Q: A tyrosine on a helix stands out at this site, which is otherwise built mostly from strands and loops. The target is a YdhG-like domain-containing protein from Bacteroidota, possibly a single domain of it: MNIPETIETFLSRYDAQVSSNAHLLRELVLQNLPQVQEQLDVSAKMIGYCYGQKYSELICMLIPSQKGLKLGFYKGVDLPDPHHLLKGNGKISRYVEIKTVEDIEKAALQTMLAEALKTYHNRNIQS

The starting design is a 75-residue minibinder: MTIEELRKAKDKLIKTESVEDAKEFVKLAKEFFKDREPKGIGLGAAIFKFDNEIEADDVDKEKAKEIAKVFKKYL

A model of the two together, with the target as the first chain:
Amino acid sequence: MNIPETIETFLSRYDAQVSSNAHLLRELVLQNLPQVQEQLDVSAKMIGYCYGQKYSELICMLIPSQKGLKLGFYKGVDLPDPHHLLKGNGKISRYVEIKTVEDIEKAALQTMLAEALKTYHNRNIQS
Amino acid sequence: MTIEELRKAKDKLIKTESVEDAKEFVKLAKEFFKDREPKGIGLGAAIFKFDNEIEADDVDKEKAKEIAKVFKKYL
């Protein structure tokens, strides 16, 4: 019978190291974003972490590839980045590149998640 | 630019599935949504993802097909 795509199945399509790091990154995001919703997008090959259905309610995106793993941030160009984690050449897009378990375990990444959450709360209060 | 111009670029990409049309479409989408909020998470996240991916040296026809498929769904 038809089996809905799960996050586990989605991530299993990637290299073992990428998949392992993606699971660890996913756990970090869930621990730091209370009650966040996961929205798997198999077509776009990413997992969105959001508090609603509007784009402005998206906090970050887990983006695996066969060679690596990125955590992208909603309007990342506008986020405080005191530890210089954000990369990217796009006009609106920024991401943290995850190559090792250490990249996930850094306090700087938890700080970035906290800043993204704080920015989200500020835009909802002032709207 | 207008949403109609962006949709014409999408339609061309869907028809051709070429790298050239994918690059043009992503460029136009970035510009159109620079000061506008995409309707929904799917569209916004797709623009974000492909904004970074389209400038890679190894962008090929398979990537162009992926972009066409995703934006057919969202735009």
């Amino acid at each position: 019978m038809n089996i809905p795509e799960t996050i586990e199945t989605f991530l299993s399509r990637y290299d073992a190291q990428v998949s392992s790091n993606a699971h660890l990154l996913r756990e970090l995001v869930l621990q730091n974003l209370p009650q966040v919703q996961e929205q798997l997008d198999v077509s776009a090959k990413m997992i969105g972490y959001c508090y609603g259905q509007k784009y402005s309610e998206l906090i970050c995106m887990l983006i695996p590839s066969q060679k690596g793993l990125k955590l992208g941030f909603y309007k990342g160009v506008d986020l405080p980045d005191p530890h210089h984690l954000l990369k990217g050449n796009g006009k609106i897009s920024r991401y943290v590149e995850i190559k090792t378990v250490e990249d996930i375990e850094k306090a700087a990444l938890q700080t970035m998640l906290a800043e993204a959450l704080k920015t989200y709360h500020n835009r909802n209060i002032q709207s | 630019m207008t949403i109609e111009e962006l949709r014409k670029a999408k339609d061309k990409l869907i028809k051709t599935e070429s790298v050239e049309d994918a690059k043009e479409f992503v460029k136009l989408a970035k510009e159109f949504f620079k000061d506008r909020e995409p309707k929904g998470i799917g569209l916004g996240a797709a623009i974000f993802k492909f904004d970074n991916e389209i400038e890679a040296d190894d962008v090929d026809k398979e990537k162009a097909k992926e972009i066409a498929k995703v934006f057919k769904k969202y735009l």

How do the two fit together?

A: All structures and outcomes here are computed, and none is measured. That tyrosine, the target's Y55, meets the binder's P38 in the loop before helix 3. Helix 3 lies across the target's strands, while helix 4 and the binder's tail reach the target's stretch from D41 to K45. Every substitution is in the binder, and each mutant is made from and compared with the best design so far.

Q: What happens with E31→D in helix 2 and E37→H in the following loop?

A: The mutant ranks worse. E31 has no steady contact, whereas E37 hydrogen-bonds to the backbone and side chain of the target's S56. Losing those bonds could matter, but the mutant has no reliable pose, and the two substitutions cannot be separated.

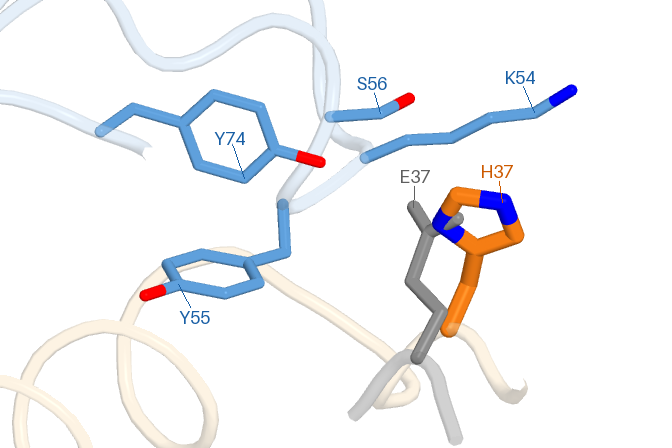
E37→H near the target's Y55 and S56, with the old side chain in gray, the new one in orange and target residues in blue. These views use one predicted model apiece and draw its polar contacts as dashes; the description keeps to bonds found in a majority of the models.

Q: And V70→R, in helix 4?

A: Predicted affinity is lower. V70 rests against the target's S43 and A44. A long, charged arginine may fit poorly against these small residues, although the complex is too uncertain to show where it goes.

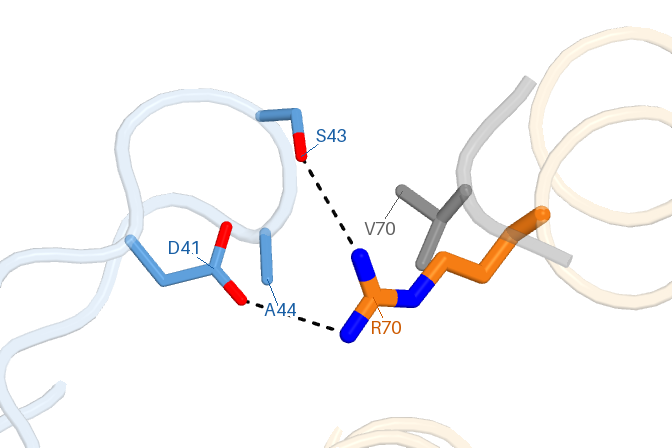
V70→R beside the target's D41, S43 and A44.

Q: How does N52→F in helix 3 fare?

A: It ranks about the same. N52 hydrogen-bonds to the target's S93 and touches Y95. Phenylalanine gives up the bond and lies against the target's I63, K70 and Y95, while the binder's E37 and F48 lose some contact. The added nonpolar packing may just offset those losses.

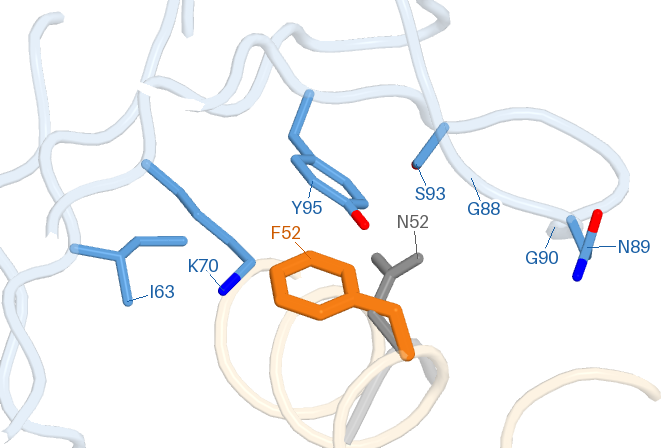
N52→F among the target's I63, K70, S93 and Y95.

Q: What about F48→W, in the same helix?

A: Predicted affinity is essentially unchanged. F48 sits among the target's M61, I63, G72, S93 and R94, whereas the larger tryptophan meets only I92 and S93. The binder's D51 gains a bond to the target's K91 backbone, which may compensate, though E37 loosens its hold on the target's S56.

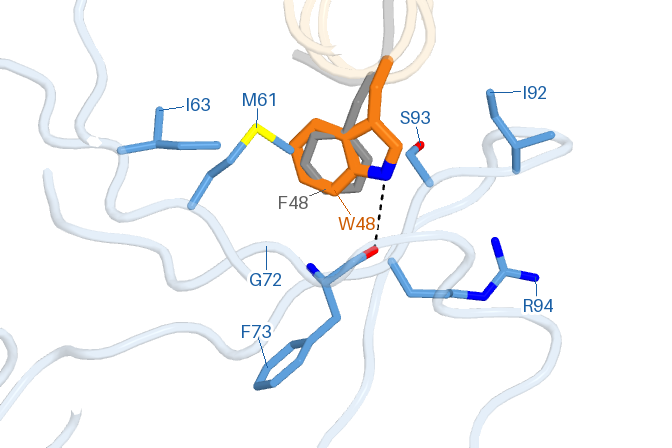
F48→W with the target's M61, G72, I92 and S93.

Q: Suppose G44→E in helix 3 is combined with Y74→K in the tail?

A: The pair underperforms in silico. Lysine replaces the tyrosine's hydrogen bond and packing on the target's D41 with a salt bridge. Glutamate presses on the target's Y55, which glycine only grazes, and the binder's E37 loses its hold on neighboring S56. Crowding near Y55 is a plausible cause, but neither substitution is isolated.

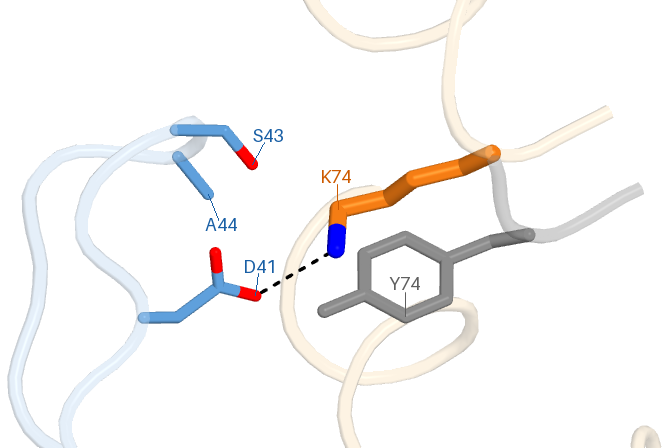
Y74→K near the target's D41, S43 and A44.

Q: What does Y74→F do?

A: The ranking hardly moves. Without its hydroxyl, the ring makes no lasting contact with the target's D41. The binder's K73 forms a salt bridge with that aspartate instead, perhaps covering the loss.

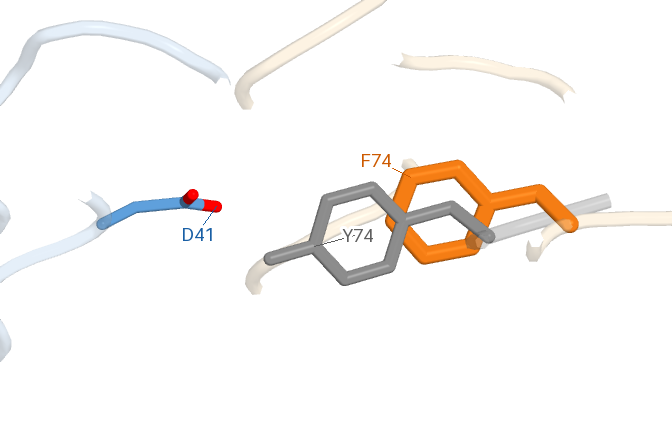
Y74→F beside the target's D41.

Q: And F48→Y together with V70→I?

A: This mutant performs about equally in silico. The tyrosine stays against the target's M61, G72 and S93 and adds hydrogen bonds to the backbone of F73 and R94. Isoleucine covers the target's S43 and A44 just as valine does. The binder's D51 also gains contacts, yet none of this brings a net benefit.

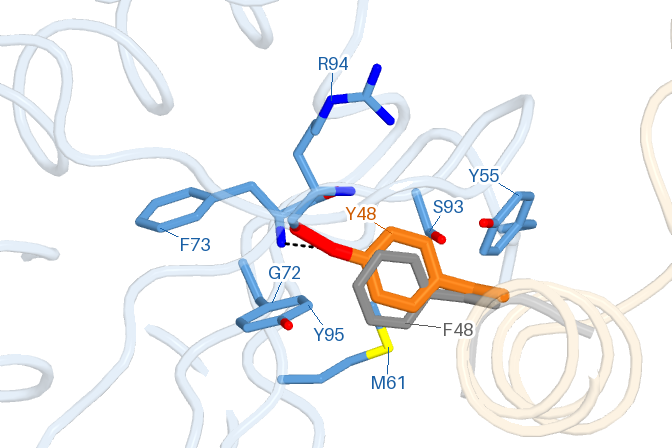
F48→Y among the target's M61, G72, F73 and R94.

Q: What comes of D51→E in helix 3 with Y74→R?

A: Predicted affinity is higher, and both are carried forward. Aspartate hydrogen-bonds to the target's S93; the longer glutamate also reaches that residue's backbone and rests on G90. Arginine forms a salt bridge with the target's D41 and a hydrogen bond to S43, pairing charge with a broad hydrogen-bonding tip. Either substitution, or both, could be responsible.

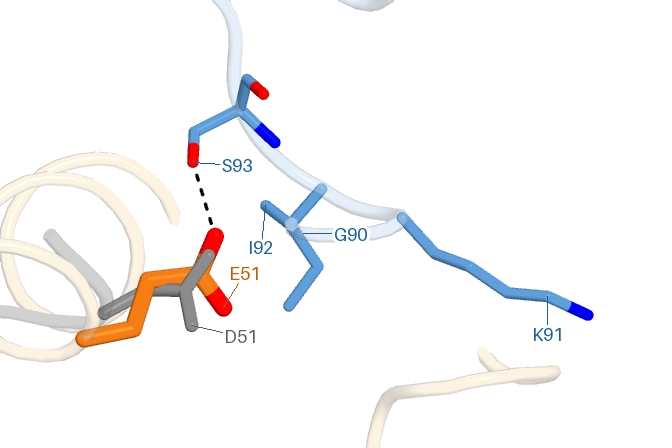
D51→E along the target's G90, K91, I92 and S93.

Q: How about K49→W, in helix 3?

A: It ranks worse. The lysine lies along the target's M46 and I63 and hydrogen-bonds to the A44 backbone. Tryptophan keeps that packing and extends it to the target's K70 and Y95, but loses the bond, and the binder's A45 leaves the target's M46. Extra surface apparently cannot replace the amino group.

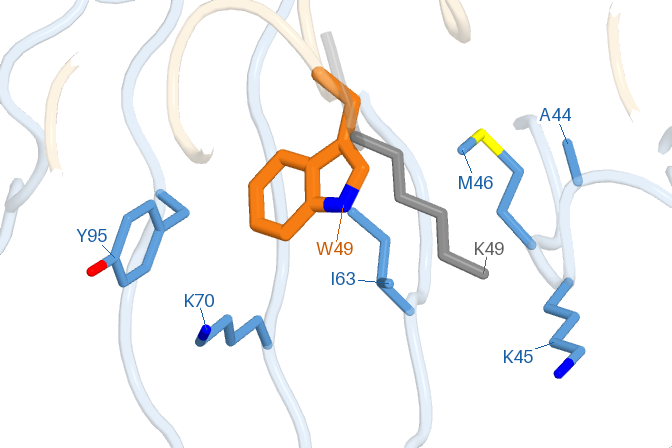
K49→W among the target's A44, M46, I63 and Y95.

Q: What is the effect of E51→H?

A: Predicted affinity stays about level. Histidine only brushes the target's S93, giving up the glutamate's hydrogen bonds there and its contact with G90. The binder's E37 regains a bond to the target's S56. The result suggests that the glutamate's bonds are not essential.

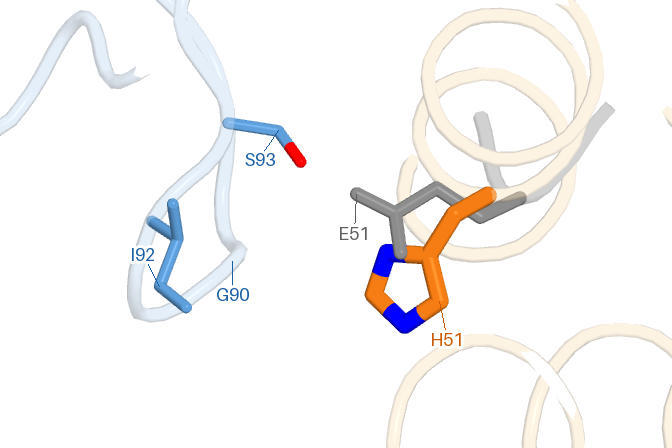
E51→H near the target's G90, I92 and S93.

Q: And A46→M, in helix 3?

A: The mutant underperforms in silico. The alanine scarcely reaches the target's M46. The new methionine settles on the target's A44, and the binder's V70 loses its contact there. The larger side chain may displace useful packing, and hydrogen bonds gained at the target's Q53 and S56 do not make up the difference.

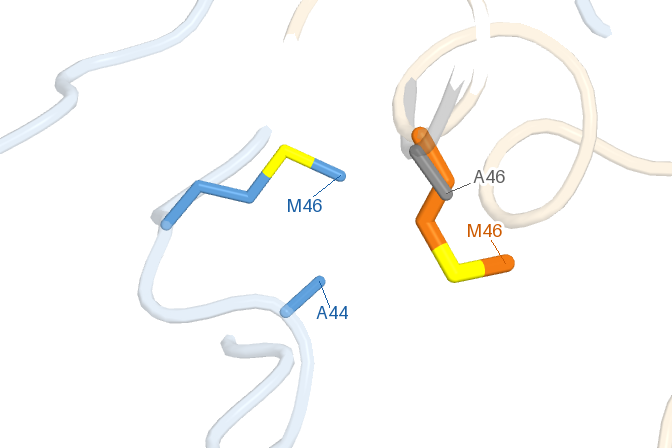
A46→M beside the target's A44 and M46.

Q: What about A45→G in helix 3 with E66→Q in helix 4?

A: They rank better, and both are kept. Yet glycine gives up most of the alanine's packing on the target's M46 and M61, and glutamine loses a salt bridge with the target's K45. Meanwhile the binder's K49 gains a bond to the K45 backbone, and V70 touches the target's S43. The binder may be seating better, though neither substitution can be credited alone.

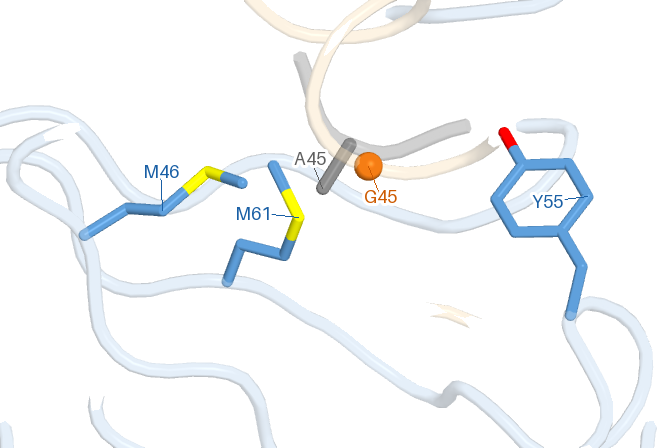
A45→G facing the target's M46, Y55 and M61.

Q: How does F48→Y do by itself on this design?

A: It ranks about the same. Tyrosine keeps the phenylalanine's contacts, adds the target's Y74 and I92, and again bonds to the backbone of F73 and R94. Those bonds may only repay the cost of taking a hydroxyl out of water.

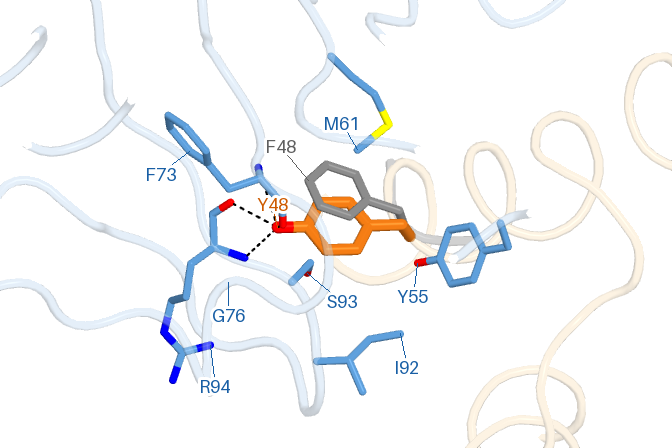
F48→Y with the target's M61, F73, I92 and R94.

Q: What happens with K49→M?

A: Predicted affinity is far lower. Methionine touches only the target's A44, losing the lysine's bonds to the backbone of A44 and K45 and its packing on M46 and I63. Like tryptophan, it lacks the charged amino tip, so that group seems to be what this position needs.

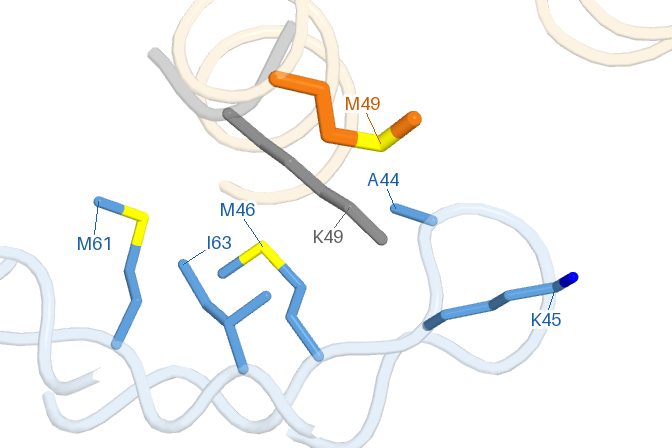
K49→M near the target's A44, K45, M46 and I63.

Q: And I41→K with E51→Q, both in helix 3?

A: This mutant ranks far worse. No dependable pose emerges. I41 nestles among the target's C50, Q53, K54 and L58, where a positive charge would probably be unwelcome, while E51 bonds to the target's K91 backbone and S93. Since histidine is tolerated at 51, the lysine is the likelier cause, but that is an inference.

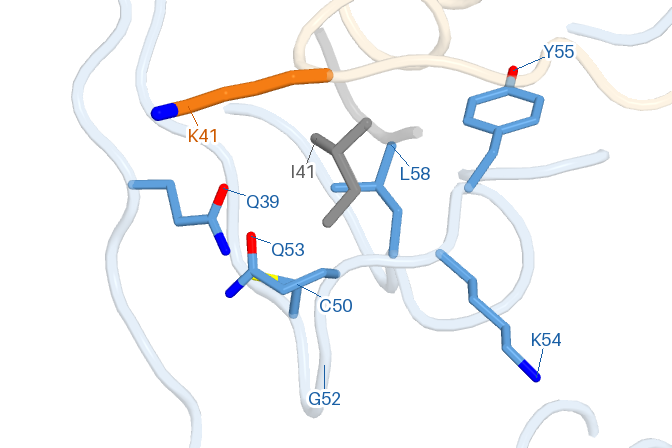
I41→K near the target's C50, Q53, K54 and L58, with the mutant laid onto the earlier design's pose.

Q: What does P38→I do to the design?

A: It underperforms by a wide margin in silico. Isoleucine still touches the target's Y55 and adds a backbone hydrogen bond with Q53. However, the binder's E37 loses its bond to the target's S56 backbone, and I41 leaves the target's Q53 and K54. Proline's rigid ring probably shapes the loop so that these neighbors land in place.

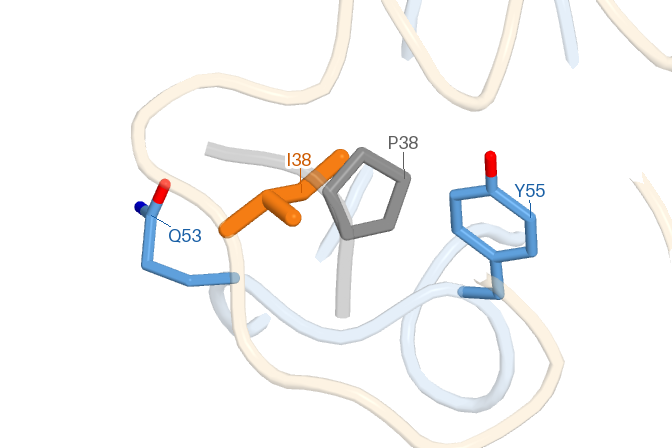
P38→I beside the target's Q53 and Y55, with the old binder laid onto the new pose.

Q: How does E51→K compare?

A: Predicted affinity is lower. Lysine keeps none of the glutamate's contacts with the target's G90, K91 and S93, and the binder's N52 also loses its bond to S93. Histidine sheds most contacts at this position without penalty, so the additional problem may be a positive charge near the target's K91.

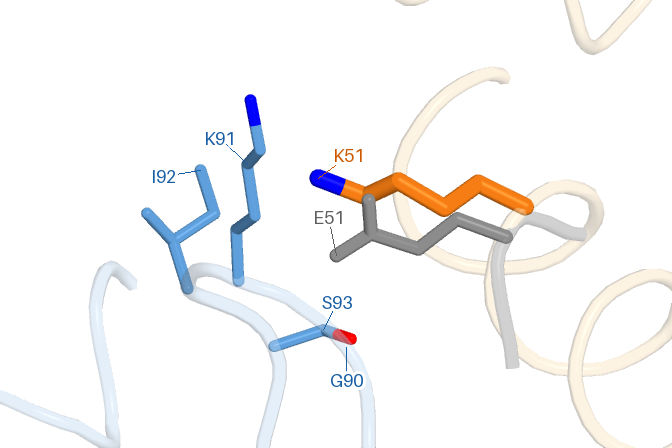
E51→K along the target's G90, K91, I92 and S93.

Q: What about K30→Q, in helix 2?

A: It outperforms the best design so far in silico and is carried forward. Both side chains lie against the target's K91, but glutamine is neutral. The binder's E31 now forms a salt bridge with K91, and K34 rests against it too. Removing repulsion between two lysines probably helps helix 2 engage this loop.

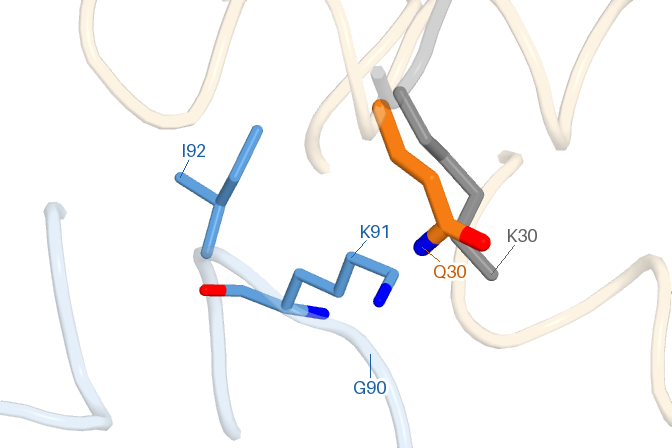
K30→Q next to the target's G90, K91 and I92.

Q: And Q66→F?

A: The mutant ranks better, so the phenylalanine stays. Glutamine only skims the target's S43, A44 and K45, whereas the ring lies against A44 and K45, plausibly covering the alanine's methyl group and the lysine's hydrocarbon stem. Elsewhere, the binder's Q30 and N52 gain bonds to the target's backbone at K91 and S93, respectively.

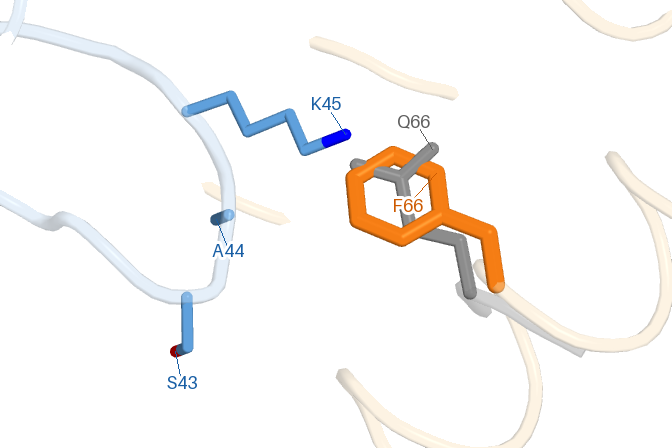
Q66→F beside the target's S43, A44 and K45.

Q: Which design is best overall?

A: The one carrying K30→Q, A45→G, D51→E, E66→F and Y74→R. It ranks far better than the start, and its interface is predicted with confidence: MTIEELRKAKDKLIKTESVEDAKEFVKLAQEFFKDREPKGIGLGGAIFKFENEIEADDVDKEKAKFIAKVFKKRL

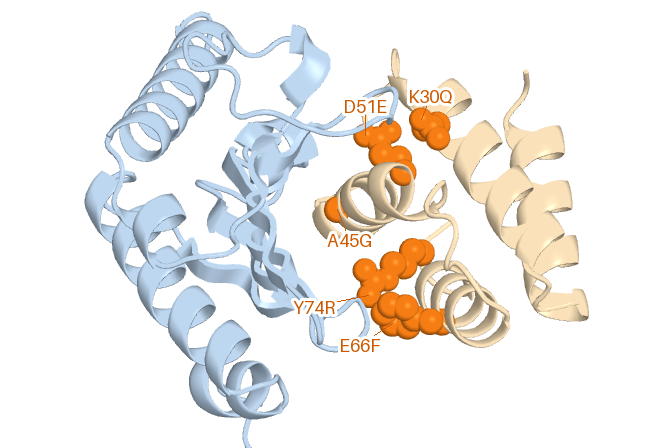
The final complex, with the target in pale blue, the binder in pale orange and the side chains that differ from the start as orange spheres.

Q: So what does this target want from a binder?

A: The predictions favor a lysine at binder position 49, lying over the target's M46 and I63 and bonding to the backbone of A44 and K45. They favor proline at 38 against the target's Y55, and probably a nonpolar residue at 41 by C50 and L58. Position 48 accepts each aromatic tried, with no gain from going beyond phenylalanine.

Around the target's A44, they favor phenylalanine at 66, valine or isoleucine at 70 and a small residue at 46. Glycine at 45 and arginine at 74, which pairs with the target's D41, belong to the best design, though each arrives with another substitution. By the target's K91 and S93, the preference is for neutral glutamine at 30, with glutamate at 51 and asparagine at 52 supplying hydrogen bonds that appear replaceable.

The predictions discourage lysine at 30 or 51, nonpolar replacements at 49, added bulk at 46, arginine at 70 and loss of the proline at 38. More contact alone does not ensure higher predicted affinity.